# Reading a minibinder interface, mutation by mutation

The starting design is a 91-residue minibinder that lays its third strand along a strand of its target, a nucleotide-binding universal stress protein of the UspA family from Lachnospiraceae. Two binder helices pack against the surface alongside. All structures and binding effects here come from computation, not measurement.

Target sequence: MKKIVIPIDGSEFSERAMKKGKEFAENQDYNIVLVTVVNYTFPIFPVETTDYAKKIYNYKYSLSAKMKESAEEYLKKGKESFGELSGKVETVLLEGNPAEKILEYLDTDDIETDAGDQDEIAMIIMGSSGISSSRVQRFILGSVTLKVLQYAKQPVLVVK

Starting design: MKERFLELARRLLEKNGADEDLIEDLIDMLRSANPRLSRIIRDDDGDSAVLGIRIEPRDGDDTFELYIIPKDEEGEELIEELREAFEEFEQ

Computed backbone of the complex, before any changes:
Amino acid sequence: MKKIVIPIDGSEFSERAMKKGKEFAENQDYNIVLVTVVNYTFPIFPVETTDYAKKIYNYKYSLSAKMKESAEEYLKKGKESFGELSGKVETVLLEGNPAEKILEYLDTDDIETDAGDQDEIAMIIMGSSGISSSRVQRFILGSVTLKVLQYAKQPVLVVK
Amino acid sequence: MKERFLELARRLLEKNGADEDLIEDLIDMLRSANPRLSRIIRDDDGDSAVLGIRIEPRDGDDTFELYIIPKDEEGEELIEELREAFEEFEQ
């Protein structure tokens, strides 16, 4: 079974990427993998005063939990947006550097190989990061998209 | 010479190792639109490059770009041929 990987971040670009992926899945027998990468930041250094360290840590932890919760929310909504094709959509939440984790995912048939059939990743569809409300149609690739398209072995379709 | 451009793109996708069904879908998509060279992105050492093809659907739907990385030096030569073919056709 061929897979189309679609990294999403809840933006309008992610929605356009999913729309294009749905078109491919309607025409051919592709499975969709929605991928989100959450990059937690933990600025804690070795020794601090307990009061300030606790406040900073709790604030950062709360932000990280909120980021994960938000990511799980738009992964769920993204899968549901495929309607009758949602049964061919799986969701994956990764943690770490976005470009690194996406590329690691693309490089391996993966640990899920013990799930039966070997699935092949045929293509990646990504949104671009640009001036979202700008009247000017200037094309600017975000740093994650730029890194992925430089190193991904599969074709990369970037949606504007 | 749109057909020349499409032939080179097909060969590059084959050198990329793309699945035959995907290649057919991508070439059909390029044929039904107004493809043009968007950019060539070279890595650090210049031993690999990524070809970007801008695709403007005739329906006025969203614009997108297809990026293909070659896996070997032969693919690099195809990128150069594709750039030259497009420039001759465009101008």
């Amino acid at each position: 079974m061929k897979k189309i990987v679609i990294p999403i971040d809840g933006s309008e670009f992610s929605e356009r990427a999913m729309k294009k992926g749905k078109e491919f899945a309607e025409n051919q027998d592709y499975n969709i993998v929605l991928v989100t990468v959450v990059n937690y930041t933990f600025p804690i250094f070795p020794v601090e005063t307990t009061d300030y360290a606790k406040k900073i840590y709790n604030y950062k932890y709360s932000l990280s939990a909120k980021m994960k919760e938000s990511a799980e929310e738009y992964l769920k909504k993204g899968k549901e947006s495929f309607g009758e094709l949602s049964g061919k959509v799986e969701t994956v939440l990764l943690e770490g550097n976005p470009a690194e984790k996406i590329l690691e995912y693309l490089d391996t048939d993966d640990i899920e190989t013990d799930a039966g059939d070997q699935d092949e990743i045929a293509m990646i569809i990504m949104g671009s990061s640009g001036i979202s409300s700008s009247r000017v149609q200037r094309f600017i690739l975000g740093s994650v998209t730029l890194k992925v398209l430089q190193y991904a072995k599969q074709p990369v379709l970037v949606v504007k | 010479m749109k057909e020349r451009f499409l032939e080179l793109a097909r060969r590059l996708l084959e050198k990329n190792g793309a699945d035959e069904d995907l290649i057919e879908d991508l070439i059909d998509m390029l044929r039904s639109a107004n493809p043009r060279l968007s950019r060539i992105i070279r890595d650090d050492d210049g031993d690999s490059a990524v070809l970007g093809i801008r695709i403007e659907p005739r329906d006025g739907d969203d614009t997108f770009e297809l990026y293909i990385i070659p896996k070997d030096e032969e693919g690099e030569e195809l990128i150069e041929e594709l750039r030259e073919a497009f420039e001759e056709f465009e101008q």

Binder residues T63, E65 and Y67 form backbone hydrogen bonds with target K160, V158 and V156, respectively. Binder M29, F64 and L66 gather on target L157. Each variant is compared with the reference, the best design so far, which is initially the starting design.

## 1. L to Y at position 13

Binder L13, in the first helix, packs against target P155. What happens with a larger, aromatic side chain?

Result: The modelled interface deteriorates sharply, and the variant cannot be placed reliably on the target. Tyrosine may be too bulky for the space leucine fills.

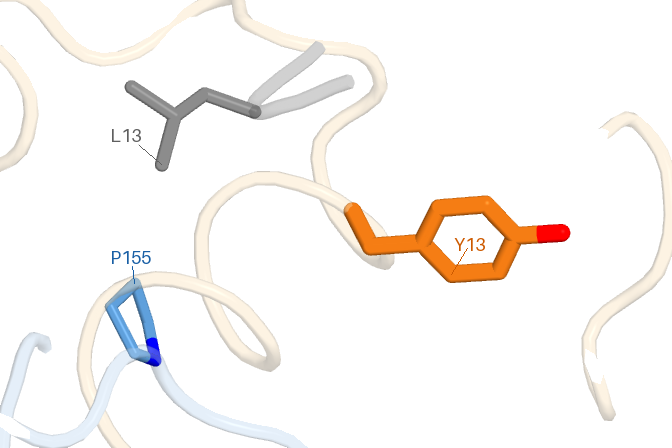
L to Y at position 13 near target P155, overlaid on the reference pose, with the old side chain gray, the new one orange and target residues blue. In every panel, a dashed line is a polar contact in that particular model; some don't hold up in repeat predictions, and the text doesn't count them.

## 2. L to H at position 66

In the binder's third strand, L66 rests on target L157. How does histidine fare here?

Result: The mutation is predicted to impair binding severely, and no dependable pose emerges. A polar ring probably suits this hydrophobic patch poorly.

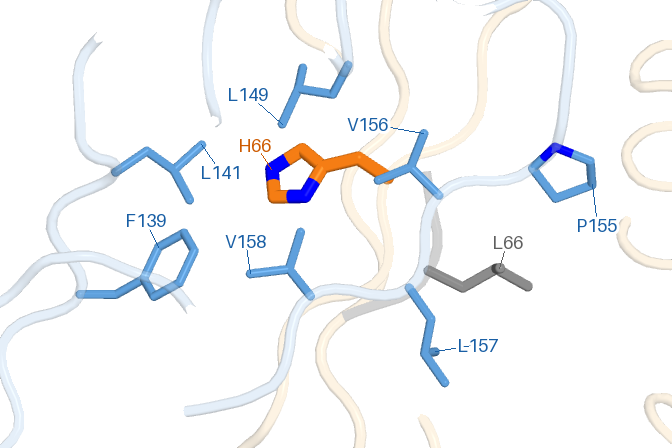
L to H at position 66, overlaid on the reference pose, with target residues including P155, V156 and L157.

## 3. E to L at position 65

Binder E65 pairs its backbone with target V158 and lies against target K160. What does exchanging its charge for a hydrophobic group do?

Result: Predicted binding suffers greatly, with the binder's placement uncertain. Glutamate's negative charge may matter beside the positive lysine.

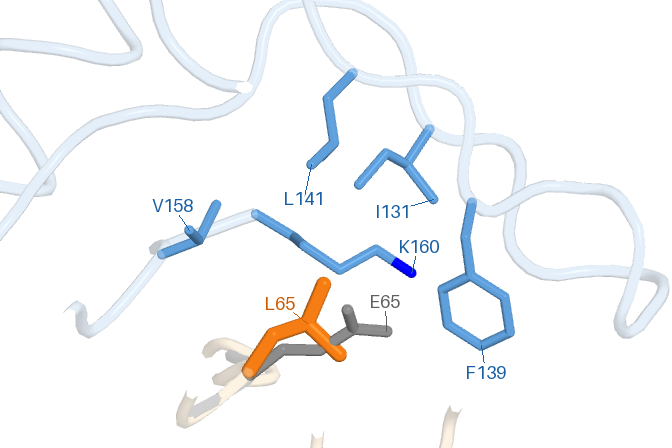
L replacing E at position 65, with target residues including V158 and K160.

## 4. I to Q at position 41

I41, in the binder's first strand, packs against target Q150. What follows from making it polar?

Result: The modelled interface holds about level, and the reference stays. Q41 makes no lasting target contact. Binder R42 gains a hydrogen bond to the backbone of target Q150, while binder D19 loses its salt bridge to target K2. These changes may offset each other.

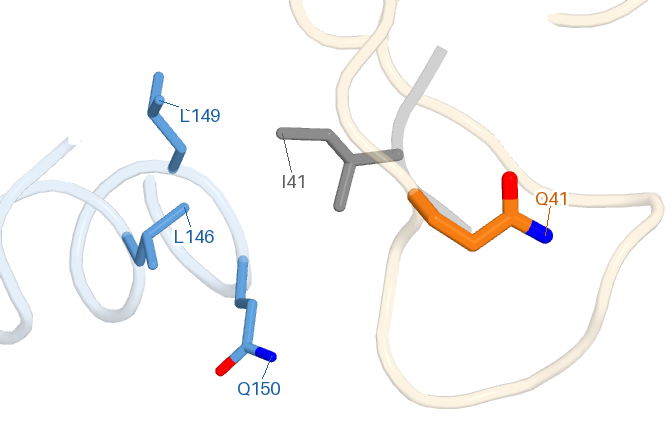
I to Q at position 41, with target L146, L149 and Q150.

## 5. D to G at position 21

Binder D21, in the second helix, only grazes target Q28 and Y30. What if its side chain is removed?

Result: Predicted binding is essentially unchanged, so the mutation is not kept. G21 just brushes target Y30, and binder R54 comes near the similarly charged target R138. The aspartate seems to contribute little.

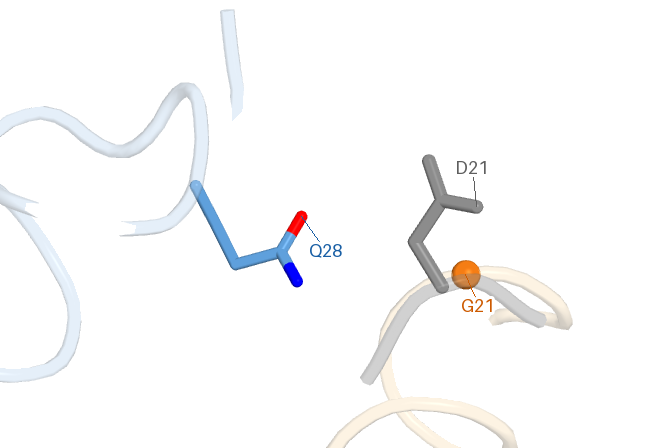
D to G at position 21, with target Q28.

## 6. S to A at position 38

S38, in the binder's first strand, has no persistent contact with the target. Does losing its hydroxyl matter?

Result: The modelled interface improves, and this variant becomes the reference. A38 has no persistent target contact either, so contacts do not explain the gain. Alanine might sit better within the binder's own fold.

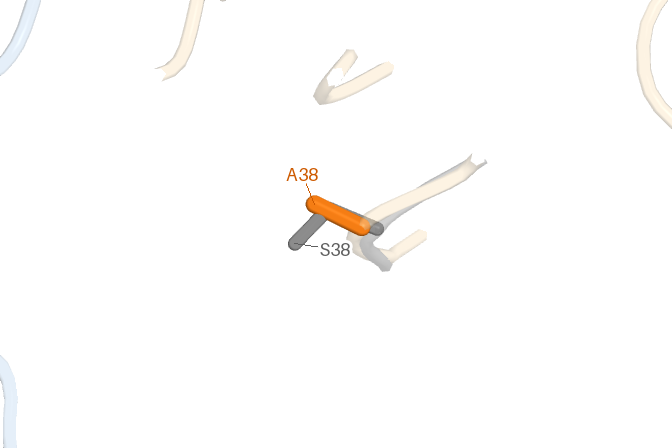
S to A at position 38, with no target residue near enough to draw.

## 7. R to Y at position 36

Binder R36, in the same strand, also lacks a stable target contact. What does tyrosine do in its place?

Result: The mutation is predicted to impair binding severely. Y36 remains off the interface, yet binder L22, F64 and I69 lose their packing on target P155, L157 and K153, respectively. This suggests an indirect shift in the binder's shape or seating.

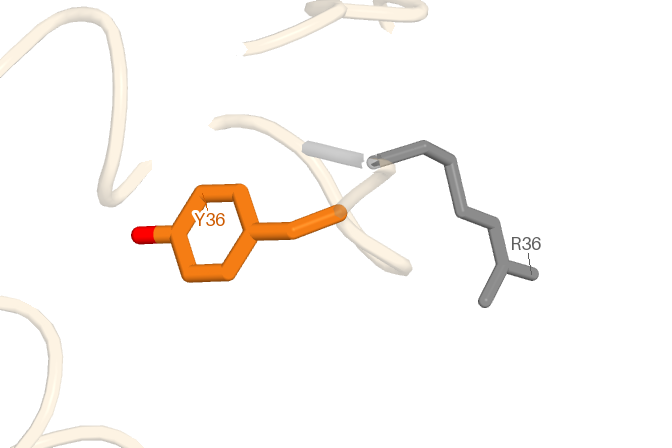
R to Y at position 36, with no target residue within drawing range.

## 8. I to S at position 69

Binder I69, in the loop after the third strand, leans on target K153. How does a small, polar residue compare?

Result: This mutation is predicted to improve binding and joins A38 in the reference. S69 hydrogen-bonds to the backbone of target A152, although binder L22 loses its packing on target P155. An available backbone group in this target loop plausibly favors a polar partner.

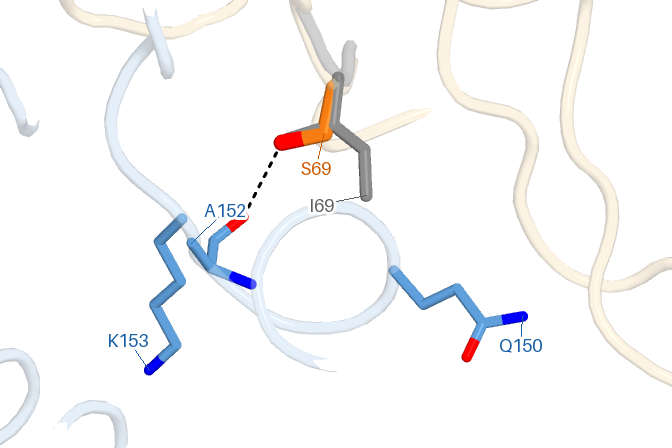
I to S at position 69, with target Q150, A152 and K153.

## 9. A to M at position 18

A18, in the loop between the binder's first two helices, makes only glancing contact with target P155. What does a longer hydrophobic side chain bring?

Result: The modelled interface deteriorates. M18 packs on target M123 and P155, and further packing appears elsewhere. However, binder N16 loses its hydrogen bond to the backbone of target K153, and binder D19 and D21 lose salt bridges to target K2. The added bulk may displace these neighbors.

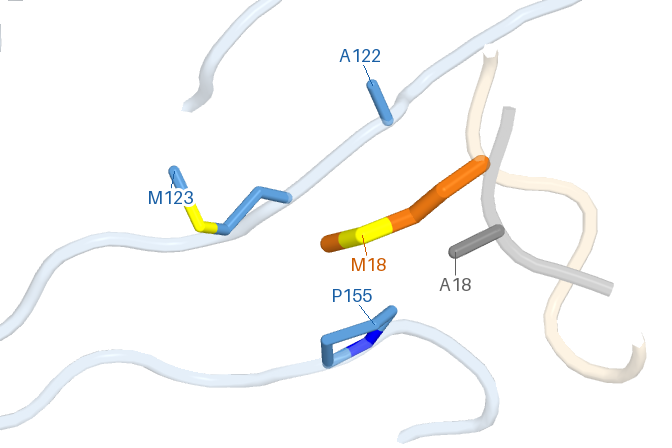
A to M at position 18, with target A122, M123 and P155.

## 10. D to A at position 21

In the current reference, binder D21 forms a salt bridge with target K2 and packs on target Q28. How does alanine compare?

Result: Predicted binding hardly moves, and the reference stands. A21 only skims target Q28 and Y30. As with glycine, the aspartate appears dispensable, perhaps because exposed salt bridges often add little.

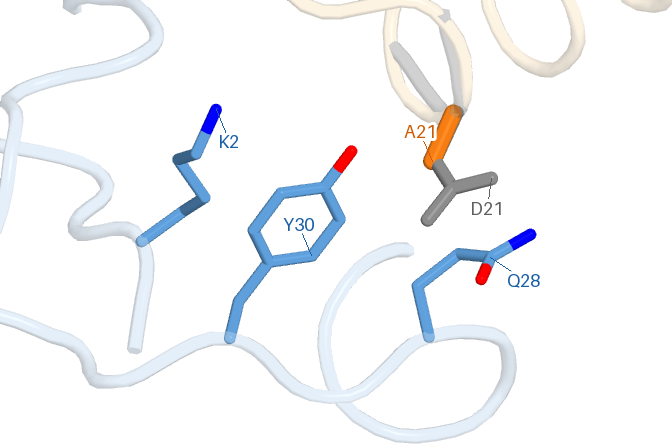
D to A at position 21, with target K2, Q28 and Y30.

## 11. E to Q at position 65

Binder E65 still bonds to the backbone of target V158 and touches target K160. What happens with similar shape but no charge?

Result: The modelled interface deteriorates greatly. Q65 keeps the backbone bond, but both it and binder T63 stop packing on target K160, while binder residues 42 to 44 gain contacts elsewhere. Leucine and glutamine both remove the negative charge, which points to its importance here.

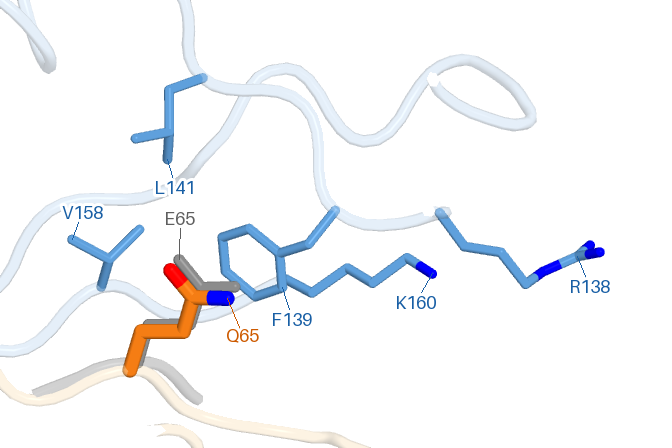
E to Q at position 65, with target residues including R138, V158 and K160.

## 12. A to K at position 18

Binder A18 lies at the fringe of target P155. What does a long, positive side chain do in this loop?

Result: Lysine is predicted to impair binding. K18 scarcely reaches target E120, and binder D25 stops packing on target Q28, though other contacts form. Together with methionine, this suggests that the position prefers a small residue.

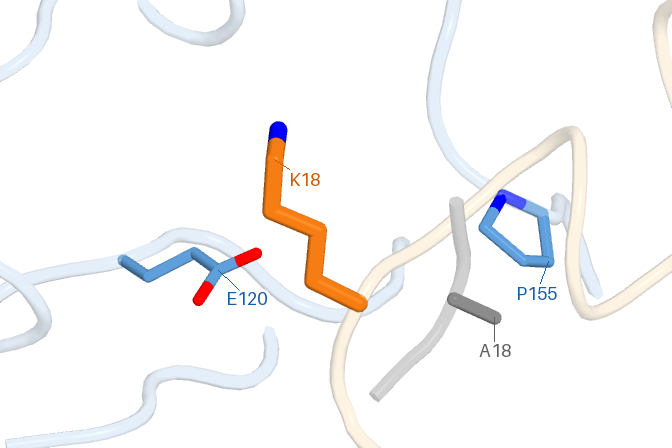
A to K at position 18, with target E120 and P155.

## 13. L to F at position 22

L22, in the binder's second helix, packs on target A122 and M123, and its backbone hydrogen-bonds to target Y30. How does an aromatic ring fit?

Result: The modelled interface deteriorates. F22 extends its packing to target Y30 and P155, but the hydrogen bond disappears, as do binder D21's contacts with target K2 and Q28. The ring may nudge the helix out of position.

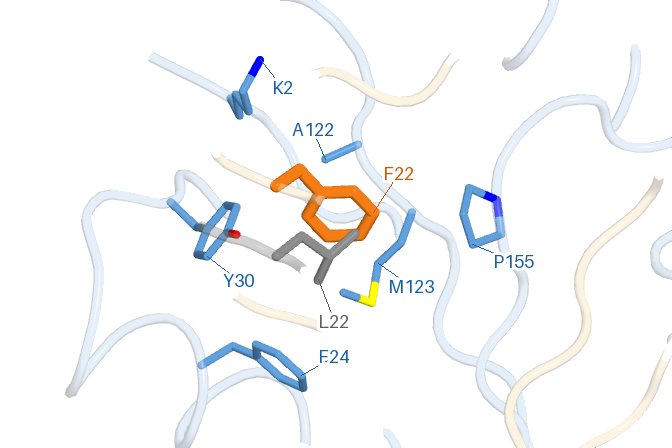
L to F at position 22, with target residues including Y30, A122, M123 and P155.

## 14. L to N at position 26

Further along that helix, binder L26 sits against target F24. What does a polar amide do here?

Result: Asparagine is predicted to impair binding drastically. N26 leaves target F24 and only brushes target M123, while binder D62 loses its salt bridge to target R16. The target's aromatic ring probably needs a hydrophobic partner.

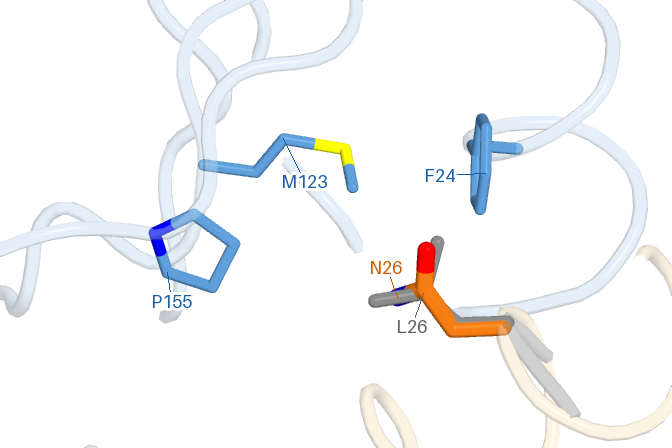
L to N at position 26, with target F24, M123 and P155.

## 15. V to F at position 50

V50, in the binder's second strand, now has only marginal contact with target L149 and Q150. What comes of enlarging it?

Result: The modelled interface deteriorates, even though F50 packs on target L149 and A152 and binder K71 meets target K153. The contacts give no clear reason; crowding is one possibility.

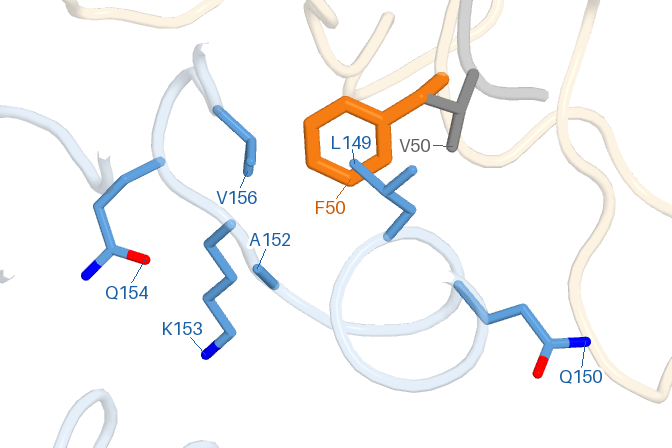
V to F at position 50, with target residues including L149, Q150 and A152.

## The best design

The best design carries two mutations, S to A at position 38 and I to S at position 69. It is predicted to bind far better than the start, with a confidently modelled interface.

Final sequence: MKERFLELARRLLEKNGADEDLIEDLIDMLRSANPRLARIIRDDDGDSAVLGIRIEPRDGDDTFELYISPKDEEGEELIEELREAFEEFEQ

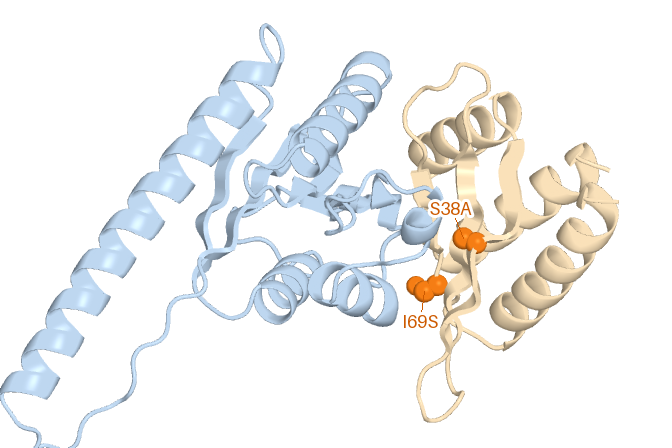
The final complex, with the target pale blue, the binder pale orange and the mutated side chains as orange spheres.

## What this target wants

The predictions favor a binder strand paired with target V156, V158 and K160, flanked by hydrophobic side chains: binder M29, F64 and L66 on target L157, and binder L26 on target F24. Leucine is preferred to the aromatics tried at binder positions 13 and 22.

They also favor glutamate at binder position 65 beside target K160, serine at 69 by the backbone of target A152, and alanine at 18. Away from the interface, binder A38 and R36 are preferred, while binder positions 21 and 41 tolerate the changes tried.

The predictions argue against polar residues at binder positions 26 and 66, loss of charge at 65, and extra bulk at 13, 18, 22 or 50, even when that bulk adds contacts.